# Minibinder variants against a Spx/MgsR family transcriptional regulator

The target was a Spx/MgsR family transcriptional regulator from Bacillota.

Target sequence: MLNIYEYPTCSTCRKAKKLLTENNIEATYYNVKEKTPTVDEFKKIIETFDLPLKKLFNTSGLVYKELGLKDKLATLSLDDALKLLHENGMLIKRPLAFDFKNDILLLGYKEEVWEKALL

Starting binder sequence: NPIIDGYKDKFLDAVKEGDSDAQMDYMLNMLDALFELNQDKITDKQLDDFLEDVEKSFNKFSNKEEFFKHHVAKFMRMVQ

Computed backbone of the complex, before any changes:
Amino acid sequence: MLNIYEYPTCSTCRKAKKLLTENNIEATYYNVKEKTPTVDEFKKIIETFDLPLKKLFNTSGLVYKELGLKDKLATLSLDDALKLLHENGMLIKRPLAFDFKNDILLLGYKEEVWEKALL
Amino acid sequence: NPIIDGYKDKFLDAVKEGDSDAQMDYMLNMLDALFELNQDKITDKQLDDFLEDVEKSFNKFSNKEEFFKHHVAKFMRMVQ
């Protein structure tokens, strides 16, 4: 089952949701203001998909800017950085979609990437 | 508008660097913040149509500052 972390007014999340619903793809949607992946889930994403840590962050967002993460992120431990993502859902690059069983990670919406993985 | 001004500066920095992905990321993050503040003034269809136009028009503007201004002005008219 595909898990999608998003929020309702997120423009790229709305595009992803439209693609999935038009193609009858089932997913569980989580609002990042209410629920975020655990630190252990983030670690599993990084390890399973060989993902650079920075890719998980919404680097163009207001929270990233307000926390000064452009200069600060490289000085944080992995655990501290992932705790920031867990505690600040608006820091998470969105939509964040994953299904470990089917070896799927989709991070930010790009139509051709999402179509290839899910269709 | 401090949201628009802050994102405009970052968008134009990305234009100077030739980073099209960053340009769109800043644009969409700004629009996401503006949409959240104006949810009671727009329908889901208006939002979806606006976002489609933003995406489809990005490569139609050779002047990316005019792309930014065009869509900000269009948004402000939509939510007035």

All structures and binding effects described here were predicted by computation, and none was measured in the laboratory.

## Binder helices 2 and 3

The first mutant combined L28Y in binder helix 2 with D48E in helix 3, and was predicted to be neutral relative to the starting design. Leu28 became a larger, aromatic residue, while Asp48 was lengthened without losing its charge. Neither binder could be placed reliably on the target, so no contacts could be assigned. The starting design remained the parent, meaning the best design so far, on which each mutant was built and against which it was compared.

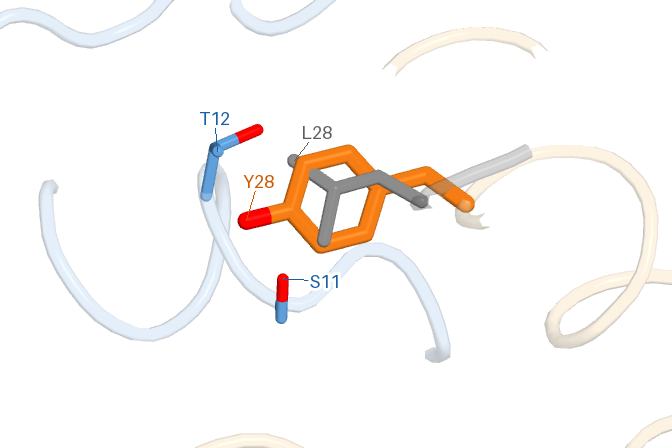
L28Y near target Ser11 and Thr12, with the old side chain in gray, the new one in orange and the target's residues in blue. Here and below, any dashes link polar atoms that lie close in one sampled model; the text follows the consensus of the predictions, so the two can differ.

D25Y and F35S, both in helix 2, together had a negative predicted effect. One replacement exchanged a carboxylate for a bulky ring, and the other reduced a hydrophobic ring to a small polar group. Losing either the charge or the nonpolar surface could have been costly, but the binding orientation was too uncertain to tell.

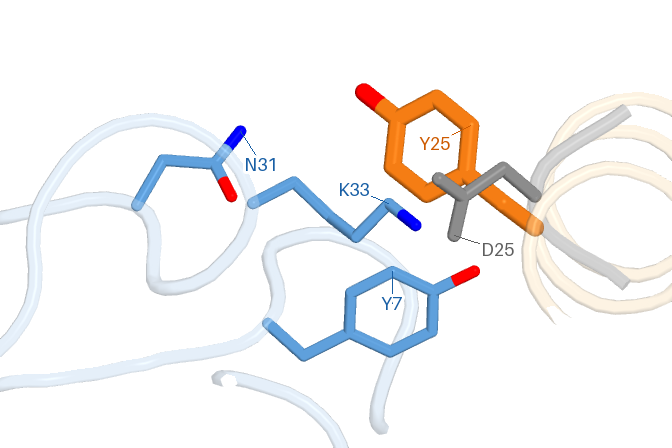
D25Y with target Tyr7, Asn31 and Lys33, the parent superimposed on the mutant's pose.

D48Y alone, in helix 3, was inferior to the parent by the score. No dependable contacts were available to explain this. Since glutamate had been tolerated here alongside L28Y, a reasonable inference was that position 48 suited an acid better than a large, uncharged ring.

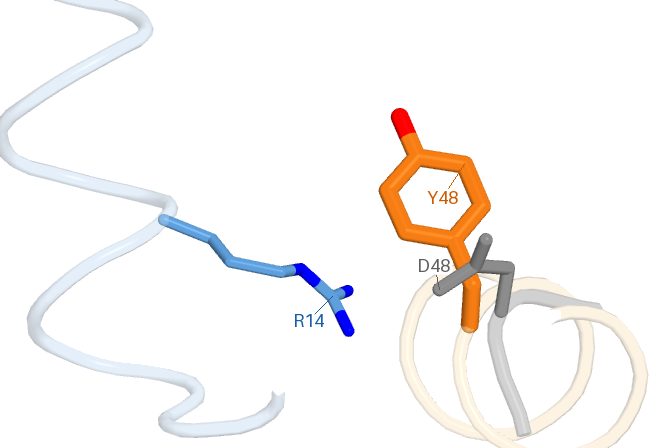
D48Y beside target Arg14, with the parent overlaid on the mutant.

## Helix 2 and its flanking helices

The pairing of K10T in helix 1 with D32M in helix 2 was predicted to be deleterious. Lys10 gave way to a short, branched residue that favors helices less, and Asp32 to a flexible, nonpolar one. The model did not settle on a binding mode, and the effects of the two replacements could not be separated.

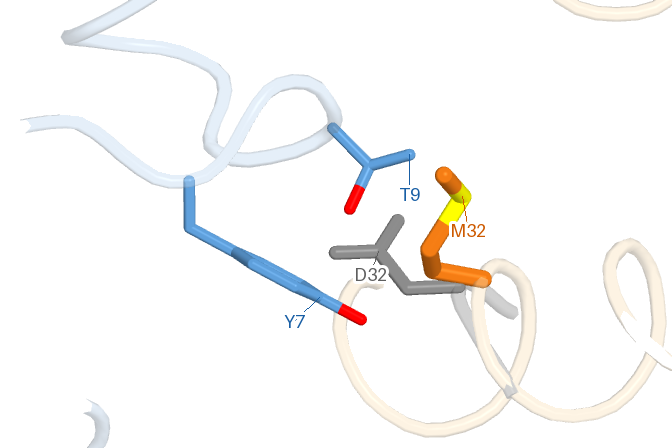
D32M with target Tyr7 and Thr9, the parent aligned to the mutant's pose.

L28Q, in helix 2, was predicted to be neutral and was not kept. The binder's placement was still uncertain. With leucine, glutamine and, in a double mutant, tyrosine all faring alike, position 28 appeared fairly indifferent to side-chain shape and polarity in this parent.

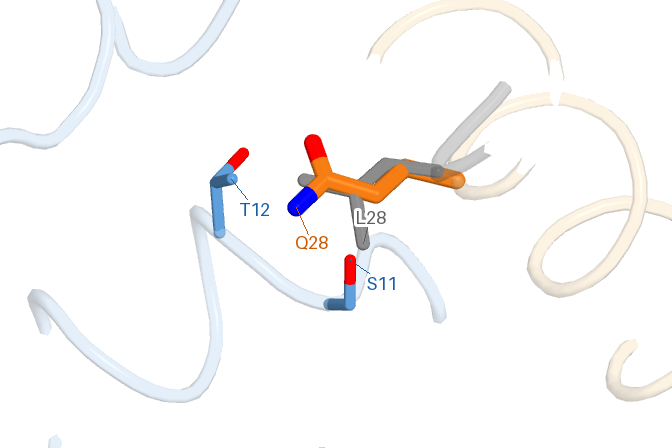
L28Q shown with target Ser11 and Thr12.

A mutant carrying N29Q in helix 2 and E55W in helix 3 was inferior by the score. Glutamine retained the amide of Asn29 but extended it by a methylene group, whereas tryptophan put a large indole where Glu55 had offered a negative charge. The second change was chemically more drastic, but without a trustworthy complex neither could be singled out.

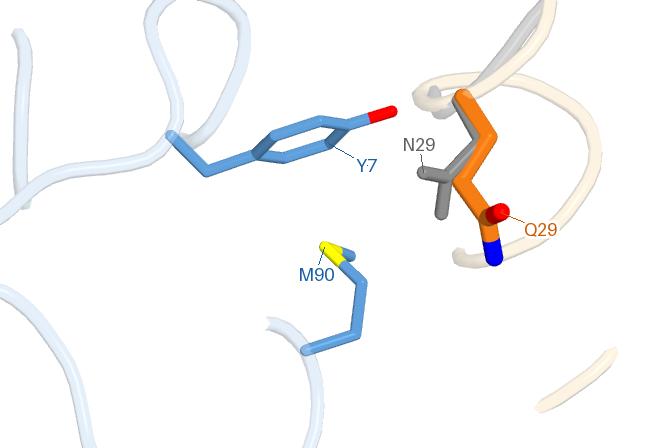
N29Q with target Tyr7 and Met90, the parent superimposed on the mutant.

The predicted effect of D32L, made alone in helix 2, was negative. Leucine is branched much like aspartate and generally suits a helix better, but its side chain has no charge and forms no hydrogen bonds. This suggested that the carboxylate of Asp32 was useful, although the uncertain docking identified no partner for it.

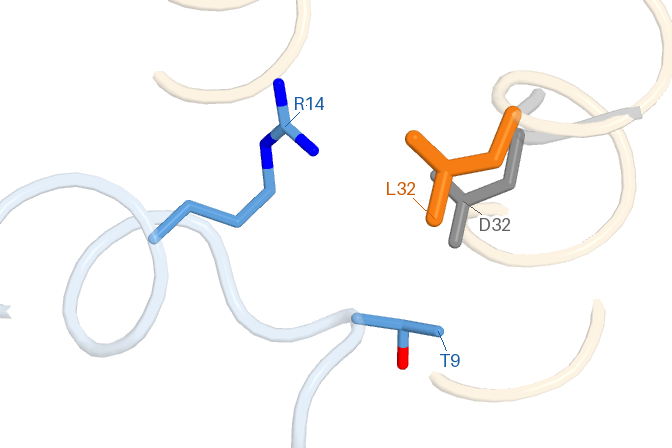
D32L near target Thr9 and Arg14, with the parent fitted onto the mutant's pose.

## Helix 3 and the loop before it

D44Q and D48Y, a turn apart in helix 3, were jointly predicted to be deleterious. They removed neighboring negative charges from one face of the helix, and no reliable interface emerged. Because D48Y had been unfavorable alone, it could have accounted for this result, leaving the effect of Gln44 unknown.

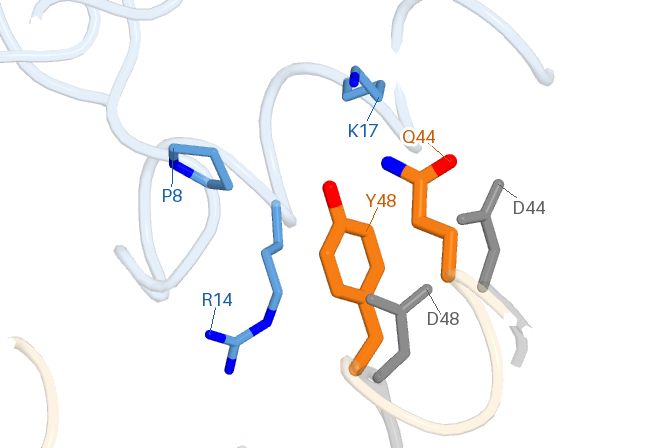
D44Q and D48Y with target Pro8, Arg14 and Lys17, the parent overlaid on the mutant.

Q39L, in the loop between helices 2 and 3, was level with the parent by the score and was not adopted. Exchanging an amide for a hydrophobic group of similar size brought no evident gain or penalty, and the binder's position on the target stayed unresolved.

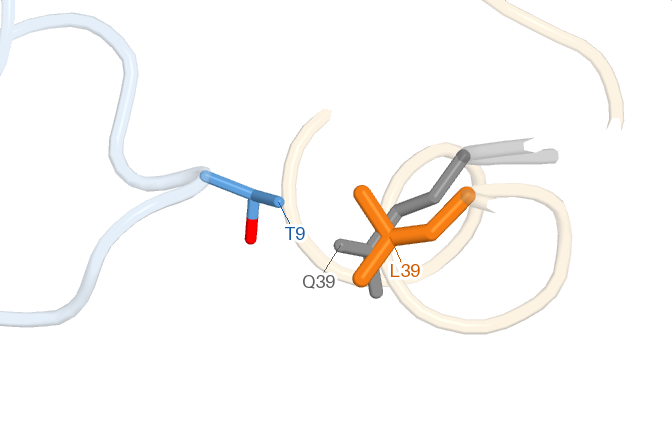
Q39L shown with target Thr9.

For F58L in helix 3, the predicted effect was neutral, and the parent was retained. Leucine preserved the hydrophobic character of Phe58 in a smaller side chain, so the ring itself seemed dispensable in this background. Neither residue could be linked to a target contact with any confidence.

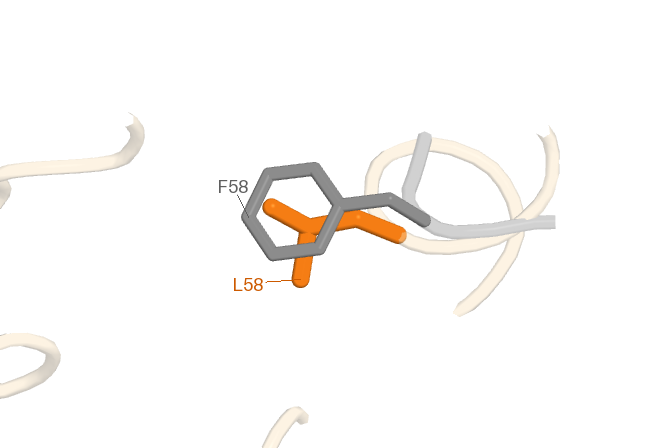
F58L with the parent aligned to the mutant's pose and no target residue near enough to draw.

## Positions across the three helices and the loop

D32V in helix 2, combined with D48E in helix 3, was inferior by the score. The modelled complex was too uncertain to supply a reason. Valine was the likelier cause, since Glu48 had been tolerated in another pair and the earlier mutants with nonpolar residues at position 32 had also fallen behind.

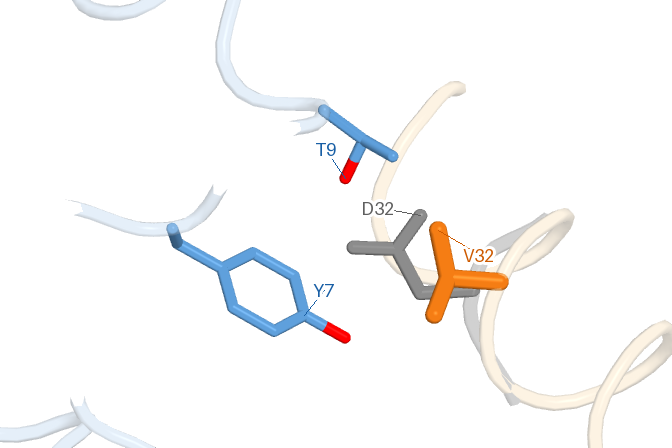
D32V near target Tyr7 and Thr9, with the parent superimposed on the mutant.

Y7D in helix 1 and L51T in helix 3 had a negative predicted effect as a pair. Both put smaller, more polar residues with lower helix propensity in place of good packing side chains. That might have weakened the binder's own fold or a binding surface, but there were no reliable contacts to distinguish these possibilities.

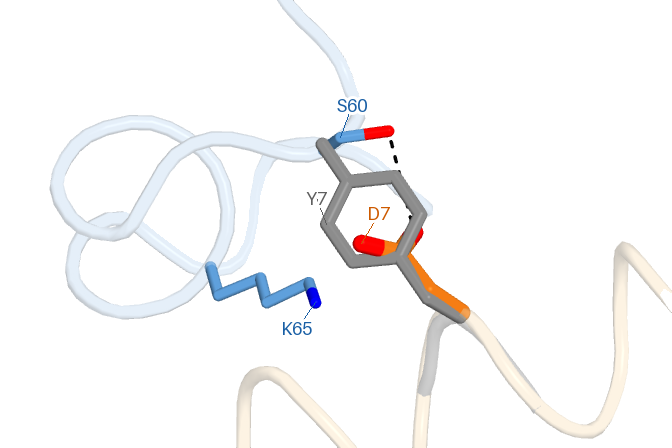
Y7D with target Ser60 and Lys65, the parent fitted onto the mutant's pose.

D32Q in helix 2 with Q39N in the following loop was predicted to be deleterious, again without a well-defined binding mode. Glutamine kept position 32 polar but made it longer and uncharged, while asparagine merely shortened a residue whose site had tolerated leucine. Every mutant lacking Asp32 had fared worse, which suggested a need for its charge or short reach beyond polarity alone.

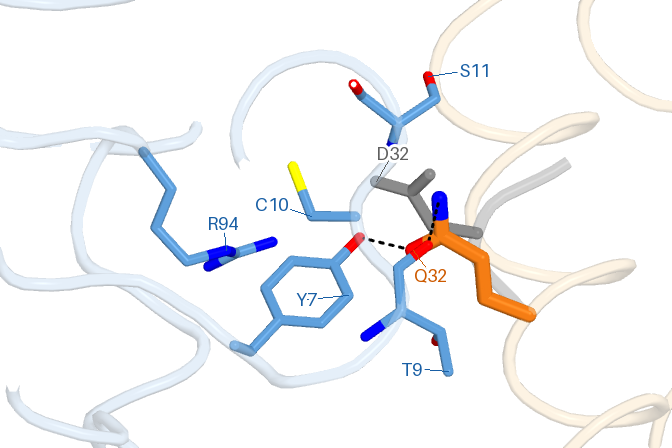
D32Q among target Tyr7, Thr9, Cys10, Ser11 and Arg94.

## The surfaces around target Ser60, Lys65 and Arg14

K10I in helix 1, together with D44A in helix 3, was superior by the score. This mutant could be placed on the target with confidence: binder Ile10 lay against target Lys65, and binder Ala44 against target Arg14.

A lysine at position 10 might have been repelled by target Lys65, whereas isoleucine could rest along the hydrocarbon part of that side chain. Alanine might have steadied helix 3. The old contacts were unknown and neither replacement was made alone, so the credit could not be divided. Both were carried forward in the new parent.

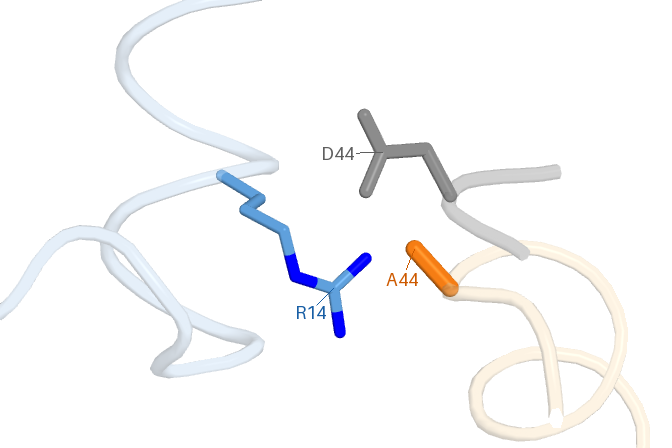
D44A beside target Arg14.

Y26G, in helix 2, had a large positive predicted effect. Binder Tyr26 had rested against Ser60 in a target loop, while Gly26 only grazed it. Contacts appeared along binder helix 1 instead, where Tyr7 met target Gly61, Asp9 met target Lys65, and Ile10 reached target Ser60.

Glycine usually costs a helix some stability, so the gain probably came from the space it left. The tyrosine ring may have acted as a wedge, holding helix 1 away from the target loop. Y26G joined K10I and D44A in the parent.

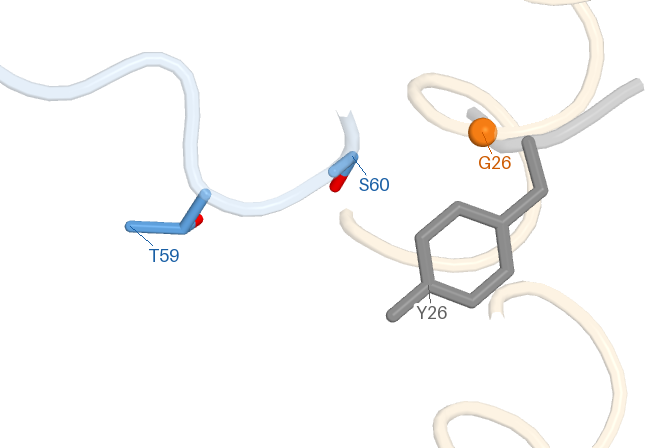
Y26G next to target Thr59 and Ser60.

I10W, in helix 1, was predicted to be strongly deleterious. Ile10 had fitted against target Ser60, Leu62 and Lys65, and Trp10 kept Ser60 and Lys65 but lost Leu62. Binder Tyr7 also parted from target Gly61, binder Asp9 from target Lys65, and binder Asp25 lost its salt bridge to target Lys93.

The mutant did gain a salt bridge from binder Asp13 to target Lys65 and a hydrogen bond from binder Asn29 to the backbone of target Ser60, but these evidently did not compensate. The indole was probably too bulky for the site and shifted the binder's seating. Ile10 was retained.

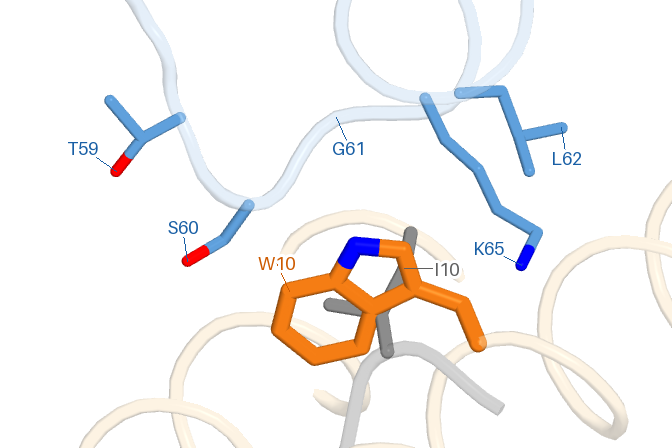
I10W with target Thr59, Ser60, Gly61, Leu62 and Lys65.

The combination of V15E in helix 1 and A44E in helix 3 was predicted to be neutral. Position 15 had no persistent contact with the target as either valine or glutamate. Ala44 only brushed target Arg14 in this parent, and Glu44 lay more fully against it, though without a salt bridge despite their opposite charges. Both positions therefore appeared peripheral, and neither replacement was kept.

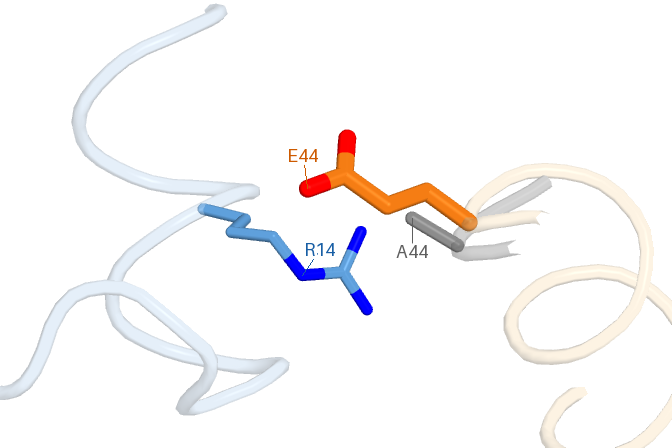
A44E alongside target Arg14.

## Helix 2 opposite target Asn58 and Ser60

A22M with N29Y, both in helix 2, was far inferior by the score. Ala22 had made only glancing contact with target Ser60, and Asn29 had hydrogen-bonded to target Asn58. In the mutant, Met22 pressed against Ser60, while Tyr29 hydrogen-bonded to target Asn58 and Lys93 and lay against Asn58 and Ser60. Farther along the helix, binder Glu36 lost its salt bridge to target Lys33.

Richer local contact thus accompanied a much poorer prediction. Added bulk near the target loop may have displaced helix 2, although the share of each replacement was unknown. Neither was carried forward.

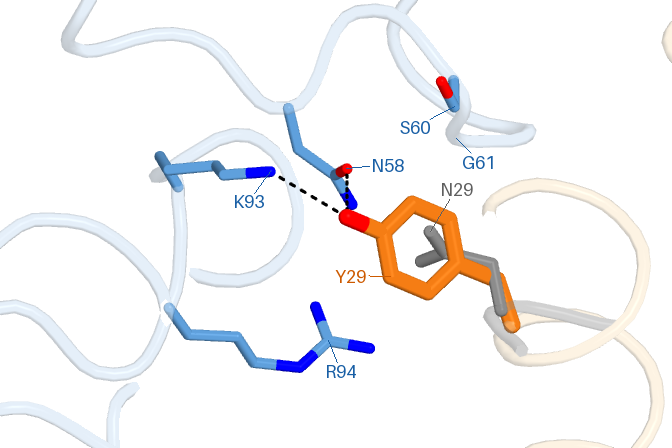
N29Y with target Asn58, Ser60, Gly61, Lys93 and Arg94.

## The whole interface

The best design overall carried K10I, Y26G and D44A. It was far superior to the starting design by the score, and its interface was modelled with confidence.

Final binder sequence: NPIIDGYKDIFLDAVKEGDSDAQMDGMLNMLDALFELNQDKITAKQLDDFLEDVEKSFNKFSNKEEFFKHHVAKFMRMVQ

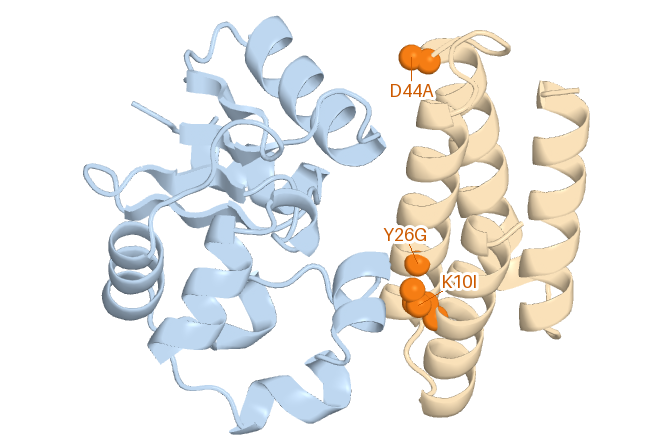
The final complex, with the target in pale blue, the binder in pale orange and the side chains that differ from the start as orange spheres.

In this model, binder helix 1 covered the target's Ser60 loop and the adjoining helix. Tyr7 lay against target Gly61 and Leu62, Asp9 against target Lys65, and Ile10 against target Ser60, Leu62 and Lys65. Binder Glu17 formed a salt bridge with target Lys70.

On binder helix 2, Asp25 and Glu36 formed salt bridges with target Lys93 and Lys33, respectively. Asn29 hydrogen-bonded to target Asn58, and Phe35 rested on target Thr9. Asp32 sat against target Cys10 and Ser11, hydrogen-bonding to both the backbone and the side chain of Ser11. That serine began a target helix, where exposed backbone NH groups typically suit a short carboxylate. On binder helix 3, Asp48 formed a salt bridge with target Arg14, and Glu55 with target Lys15.

Each unfavorable mutant of the starting design had altered at least one of these interface residues. That offered a plausible explanation in hindsight, though those mutants may not have shared this binding mode.

## What the target wants from a binder

The predictions favored acidic binder residues at positions 17, 25, 36, 48 and 55, facing the target's lysines and Arg14. The evidence was most direct at position 48, where tyrosine was deleterious and glutamate appeared tolerated, while Glu17 and Glu36 were supported only by their modelled contacts. Aspartate was preferred at position 32, as mutants bearing leucine, methionine, valine or glutamine there were all inferior, although only leucine was tried alone.

Around the target's Ser60 loop, the predictions favored a close fit without crowding: a medium-sized hydrophobic residue such as isoleucine at binder position 10, glycine at 26, and the compact Ala22 and Asn29. They were also consistent with keeping aromatic residues at 7 and 35. Positions 15 and 44 appeared permissive, as did 28, 39 and 58 in the starting design. The main things to avoid were removing the acids at 32 and 48 and putting large side chains against the Ser60 loop, even when those side chains made new contacts of their own.